Recognition of a TusA family sulfurtransferase by a nanobody

A histidine projects from a helix of the target, a sulfurtransferase of the TusA family, offering a ring that can both form hydrogen bonds and pack against other side chains. Beside the helix lies a strand bearing aromatic residues.

The target sequence is: MNKESETIPDKTIDCIGLFCPIPIFNTTEAINTIEIGEVLEVLTDDPASTHDIPRWAKRTGHKFLKFEDLGDNYRFLIERTK

The binder is a nanobody (VHH) that starts as: EVKLVESGGGLVQPGGSLRLSCAASGSLSSFPLVGWYRQTPGKQRDLVADISIGGYTDYGDSVKGRFTISRDNTKNTVYLQMNSLKPEDTAVYYCYGWGTLGRDYWGQGTQVTVSS

Predicted starting complex, target first:
Amino acid sequence: MNKESETIPDKTIDCIGLFCPIPIFNTTEAINTIEIGEVLEVLTDDPASTHDIPRWAKRTGHKFLKFEDLGDNYRFLIERTK
Amino acid sequence: EVKLVESGGGLVQPGGSLRLSCAASGSLSSFPLVGWYRQTPGKQRDLVADISIGGYTDYGDSVKGRFTISRDNTKNTVYLQMNSLKPEDTAVYYCYGWGTLGRDYWGQGTQVTVSS
Repeated sequence: MNKESETIPDKTIDCIGLFCPIPIFNTTEAINTIEIGEVLEVLTDDPASTHDIPRWAKRTGHKFLKFEDLGDNYRFLIERTK
Repeated sequence: EVKLVESGGGLVQPGGSLRLSCAASGSLSSFPLVGWYRQTPGKQRDLVADISIGGYTDYGDSVKGRFTISRDNTKNTVYLQMNSLKPEDTAVYYCYGWGTLGRDYWGQGTQVTVSS
């Protein structure tokens, strides 16, 4: 069943209230704590993260599944590929 | 499937200005990164500017202070304001989007020529 926002993450990290470079650092560490093929959810409200996380995913080759602007914060879903 | 279509290119004298537009056929709000690359013959495409959904911008060193990128998600359009143009800015300018599943989306390119 495929609905908007139906991807269920295997792990969530909450970076709300944290500023550059902490959210990207935590994301980099957390992706290694899940298995290949599993999904990491990242929550952040730092505007720099909206640039940093996509660039990191692009650079590393992890699969960028979803981005949502939730108004008060941002939500990312990243699938580990290696 | 989003398509990106550039406009606004042309011939301009050194010191002049141009504004490039990139119209998306779908929602730009699903792109965490959009921007502009440029290419001269025989060279790789180089980053000119990109802008994140959160409004965070990055610029190539040679255009900082002269070019300004913006995005309007309600109009599904990305803009590049190019001021103080130099002959070395002559290139084909490509709209670029990076979307879900890591997909690259490229426009067809628009020629900018800066010459006396």

All structures and changes in binding described here are computed predictions, not laboratory measurements. Residues are numbered sequentially along each chain, not by an antibody scheme.

At the start, the binder's CDR2 loop surrounds that histidine, target H51, while CDR1 and CDR3 cover the area around target P54 and F64. Each mutant is made from and compared with the current lead, initially the starting design.

The first mutant is P32A, at a CDR1 proline resting against target P54 and F64. It scores below the starting design and is set aside. Alanine keeps those contacts, but binder L101 loses its backbone hydrogen bond to target F64, and binder D50 and T100 lose packing. The rigid proline may help position the neighbouring loops in this setting.

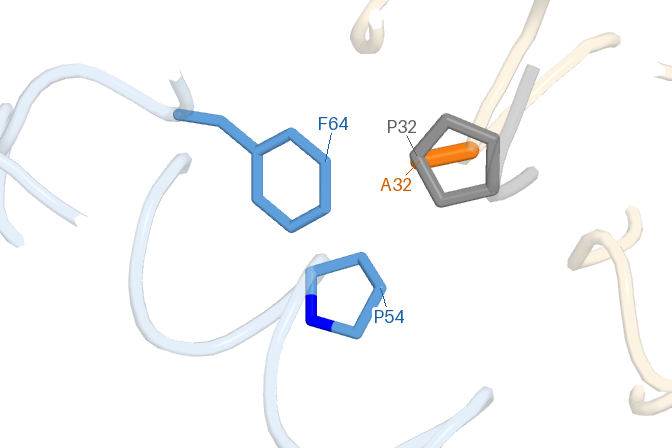
P32A beside target P54 and F64, with the old side chain gray, the new one orange and target residues blue. Only one of the repeated predictions is pictured each time, with dashes for its possible hydrogen bonds; some don't hold up in repeat predictions, and the text doesn't count them.

G54K+D58G+W98I changes a glycine that grazes target T50, an aspartate paired with target R55, and a tryptophan spread over target P54, A57, K58 and F64. The combination is predicted to improve binding and becomes the current lead. Binder K54 forms a salt bridge with target D69 and lies against target P47, T50 and Y74. The backbone of binder G58 hydrogen bonds to target H51, while I98 retains only target F64. The lysine's reach and charge plausibly outweigh the lost contacts, but no swap can be credited alone.

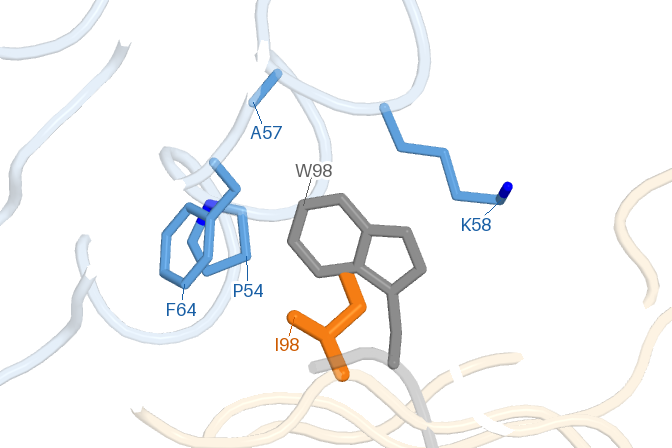
W98I with target P54, A57, K58 and F64.

In P32F+S52H+I98W, the outgoing proline touches target F64 and F67, the serine hydrogen bonds to target T50 and meets H51, and the isoleucine touches target F64. This mutant comes out far behind in the prediction, with no reliable binding arrangement. Every swap adds bulk, so crowding is a possible cause.

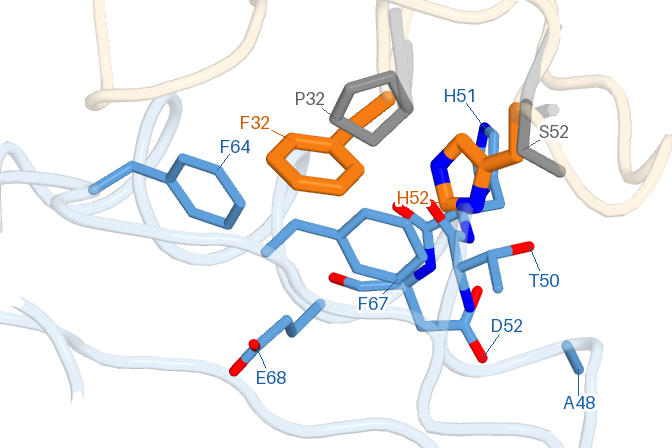
P32F+S52H laid onto the earlier pose, near target T50, H51, F64 and F67.

T57M replaces a CDR2 threonine that only brushes target H51. Predicted binding is essentially unchanged, and the lead stays. Methionine makes equally little contact, suggesting that this side chain contributes little to the interface.

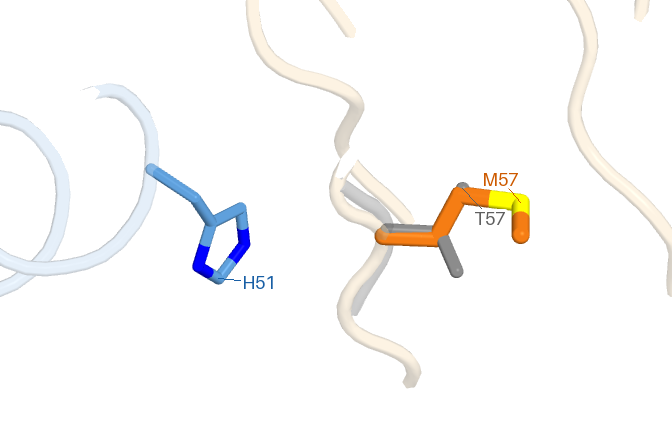
T57M near target H51.

L101A shortens a CDR3 leucine that, in the current lead, leans on target K66. The mutant is expected to be a stronger binder and is carried forward. Binder A101 and G102 now make backbone hydrogen bonds to target L65 and F64, respectively, and binder I98 reaches target P54, although some packing elsewhere is lost. The smaller side chain probably lets the loop approach the target strand, backbone to backbone.

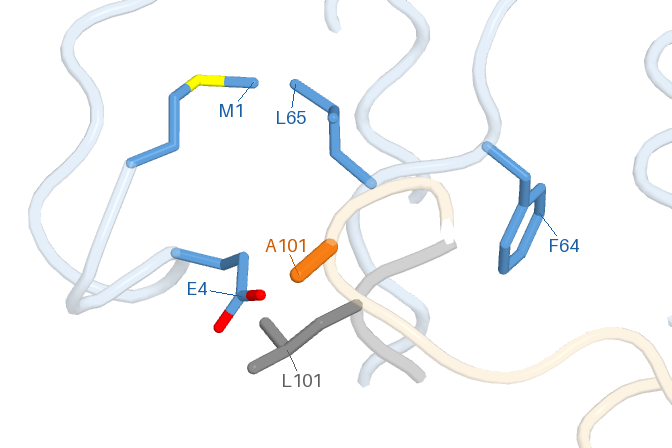
L101A, with the old binder laid onto the new pose, near target M1, E4, F64 and L65.

T57M is then tried on this lead, where the threonine still just skims target H51. It scores about level and is not kept. The longer side chain again adds no real contact.

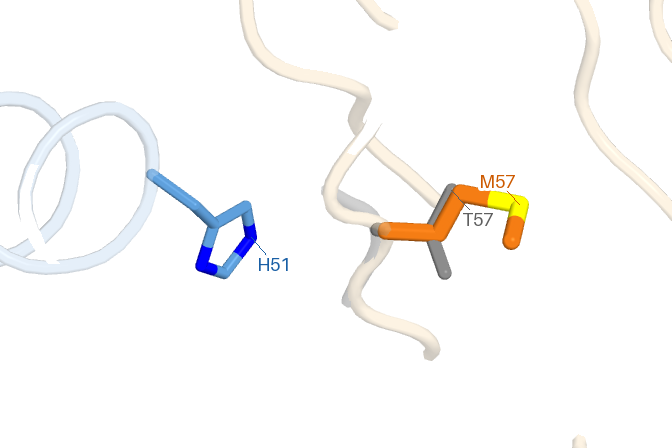
The T57M swap and target H51.

K54Q removes the charge from the lysine that pairs with target D69 and lies along target T50 and Y74. The swap is predicted to impair binding. Glutamine retains the packing, reaches target P47 and hydrogen bonds to Y74, but the salt bridge disappears, as does the backbone bond from binder A101 to target L65. A neutral hydrogen bond seems a poor substitute for charge pairing here.

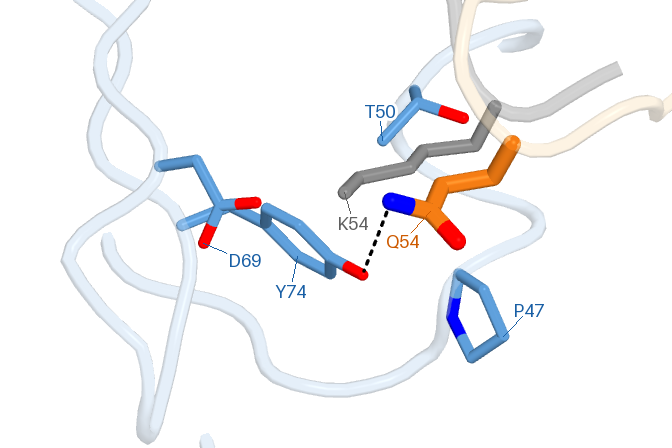
K54Q among target P47, T50, D69 and Y74.

G99R puts arginine in place of a CDR3 glycine that hardly meets target F64. It scores below the current lead. Arginine gains no partner, and binder L33 loses contact with target H51. The local contacts do not explain the decline.

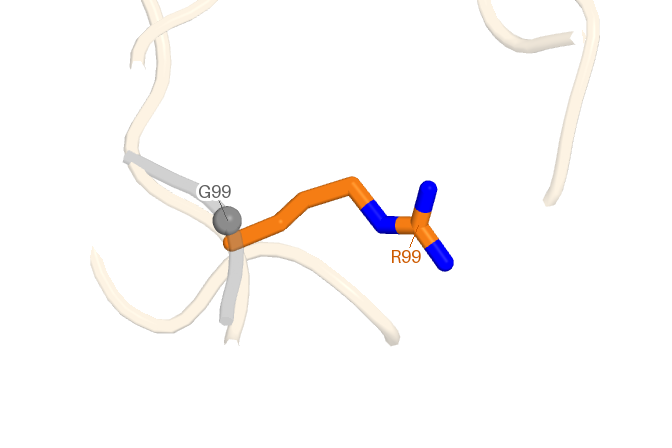
G99R, with no target residue near enough to be drawn.

L33I+Y56Q+I98K alters a leucine on target H51, P54 and R55, a tyrosine on target P47, A48 and H51, and an isoleucine on target P54 and F64. The result is expected to be a much weaker binder, and its placement is uncertain. Losing an aromatic ring or putting charge against a nonpolar patch could be costly, though the effects cannot be separated.

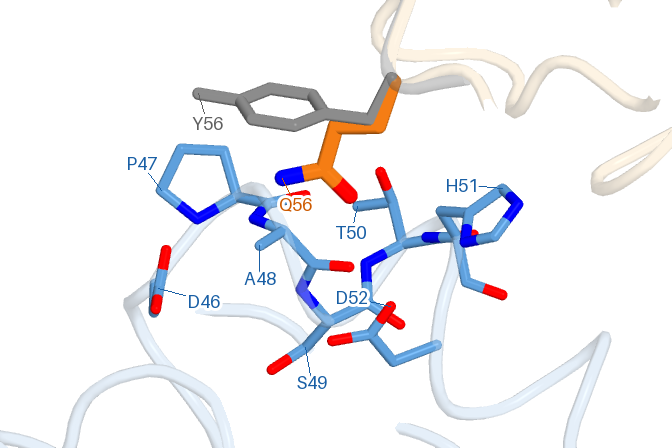
Y56Q laid onto the earlier pose, near target P47, A48 and H51.

G58Y adds a ring to the glycine whose backbone bonds to target H51. It scores far below the current lead. Tyrosine rests against the histidine, but the hydrogen bond is gone. Its bulk likely keeps the backbone from coming close enough.

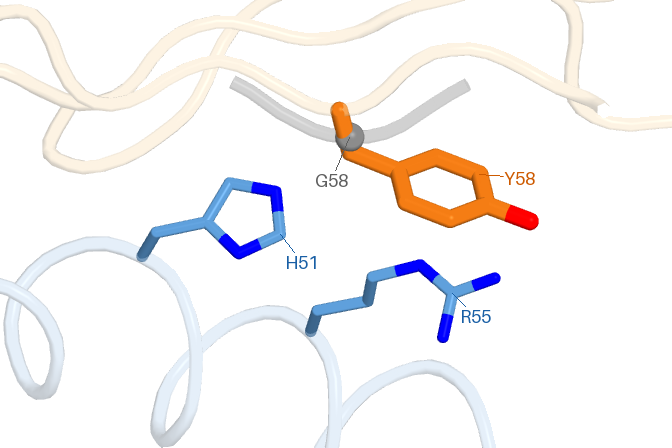
G58Y with target H51 and R55.

S52N enlarges the serine that hydrogen bonds to target T50 and nestles against T50 and H51. This is predicted to impair binding severely. Asparagine keeps those contacts and adds a bond to the target T50 backbone, and binder W106 reaches target K58. However, binder L33 and G58 lose their hold on target H51, and binder P32 leaves target F67. The larger residue appears to satisfy itself while displacing its neighbours.

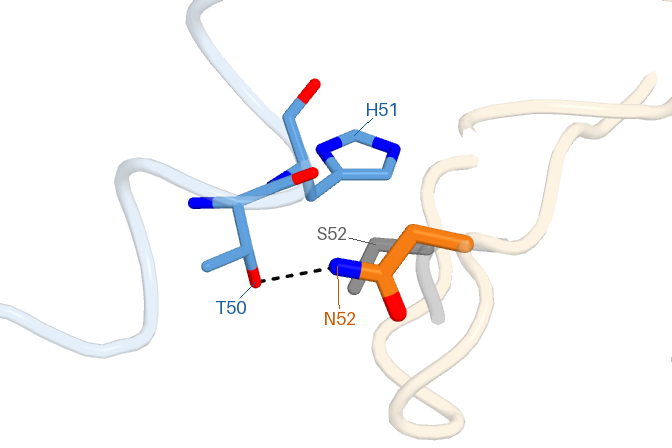
S52N with target T50 and H51.

D50Y+T100D+A101N replaces an aspartate that hydrogen bonds to target H51 and pairs with R55, a threonine at the fringe of target F64 and L65, and the alanine bonded to the target L65 backbone. The mutant falls far behind in the prediction and settles into no dependable pose. Losing the aspartate's polar contacts is one plausible cause, but it is not isolated.

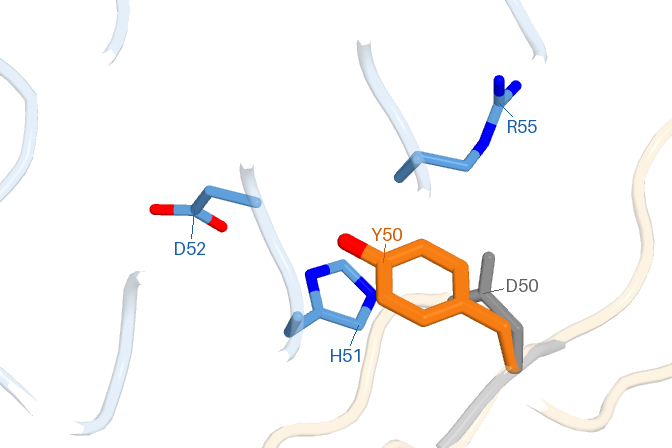
D50Y laid onto the earlier pose, with target H51, D52 and R55.

S52N+G58N+Y96F changes the serine at target T50, the glycine at target H51 and a tyrosine lying against target K58. It is expected to be a far weaker binder, with a complex too uncertain to interpret. Since S52N alone has a large predicted cost, it may account for much of this one.

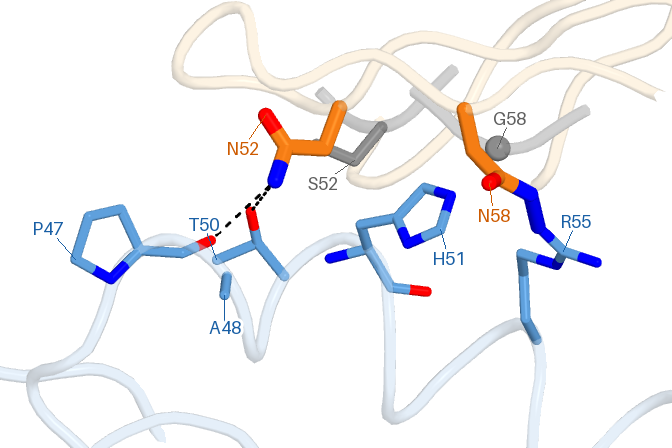
S52N+G58N near target T50, H51 and R55.

P32A+D50N+T100Y involves the proline on target F64 and F67, the aspartate engaging target H51 and R55, and the threonine skirting target F64 and L65. It scores far below the current lead and cannot be placed with confidence. Neutralizing binder D50 would remove its salt bridge, although the other swaps may contribute.

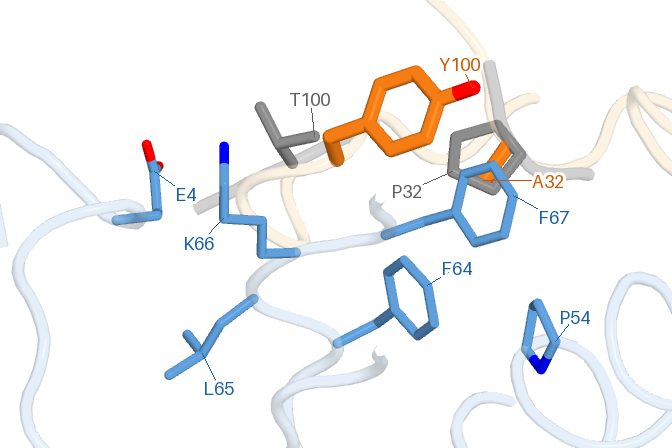
P32A+T100Y laid onto the earlier pose, near target P54, F64, L65 and F67.

P32A next returns alone, again replacing the proline against target F64 and F67. This time it comes out far ahead in the prediction and becomes the current lead. Alanine touches only target F64, and CDR3 shifts its pairing along the strand. Binder T100 now bonds backbone to backbone with target F67, and binder G102 with target L65, replacing the earlier bonds of A101 and G102. The same swap scores below the starting design, so its value depends on context. Perhaps the smaller residues now at binder positions 98 and 101 let CDR3 use the freedom that alanine provides.

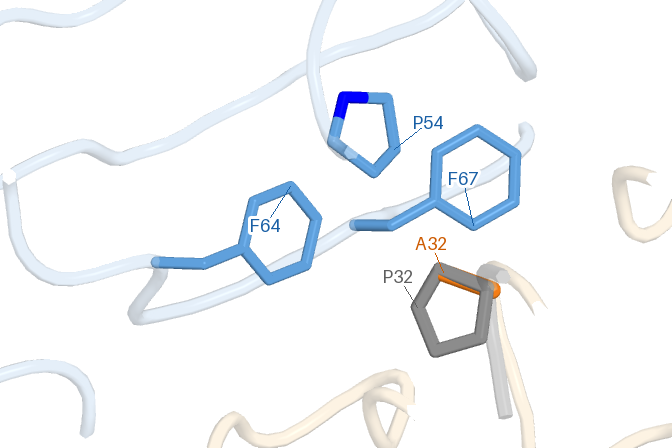
P32A with target P54, F64 and F67.

K54L+G58D+A101Y changes the lysine paired with target D69, the glycine bonded to target H51, and an alanine now only glancing off target E4 and L65. The mutant is predicted to be a weaker binder. Leucine covers target P47, T50 and Y74, aspartate pairs with target R55, and tyrosine meets target K66. These gains apparently fail to repay the loss of the salt bridge to target D69 and the backbone bond to H51.

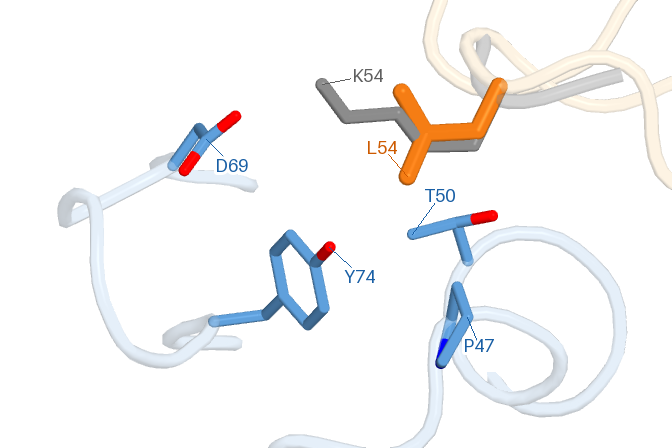
K54L among target P47, T50, D69 and Y74.

T100M replaces the threonine that lies against target F67 and bonds to its backbone. It comes out behind in the prediction. Methionine preserves both contacts and CDR2 gains some packing, but binder G102 loses its backbone bond to target L65. Threonine, a branched residue that favors extended backbones, may hold the strand pairing better.

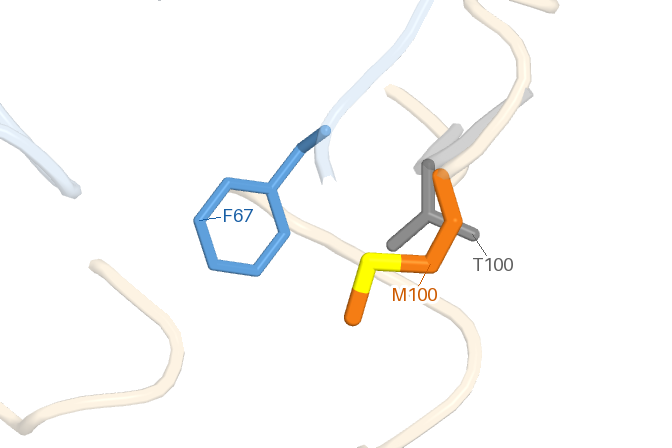
T100M beside target F67.

The best design overall carries P32A+G54K+D58G+W98I+L101A. It is expected to be a much stronger binder than the starting design, and its interface is predicted with confidence.

Its sequence is: EVKLVESGGGLVQPGGSLRLSCAASGSLSSFALVGWYRQTPGKQRDLVADISIKGYTGYGDSVKGRFTISRDNTKNTVYLQMNSLKPEDTAVYYCYGIGTAGRDYWGQGTQVTVSS

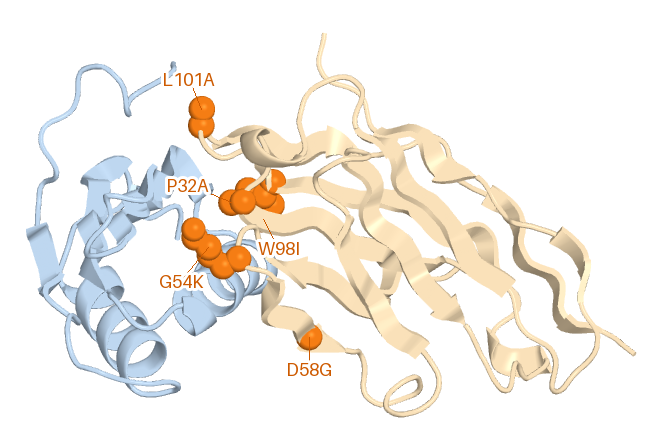
The final complex, with the target pale blue, the binder pale orange and side chains that differ from the start as orange spheres.

Against this target, the predictions favor a close fit around the helix bearing H51. On the binder, that means a small serine at 52, a glycine at 58 whose backbone can reach the histidine, and an aspartate at 50 that also pairs with target R55. A lysine at binder position 54 complements target D69. Nonpolar and aromatic side chains complete the cover, with binder L33 and I98 on target P54, binder I53 on target F67, binder Y56 on target P47 and A48, and binder Y96 on target K58, though none is tested alone.

Along the target strand from F64 to F67, the predictions favor backbone pairing with CDR3, supported by threonine at binder position 100, alanine at 101 and, once the other retained swaps are present, alanine at 32. They disfavor added bulk at binder positions 52 and 58, loss of the charge at 54, arginine at 99 and methionine at 100, and they are indifferent to methionine at 57. A new local contact is best avoided when it comes at the price of that charge pair or those backbone bonds.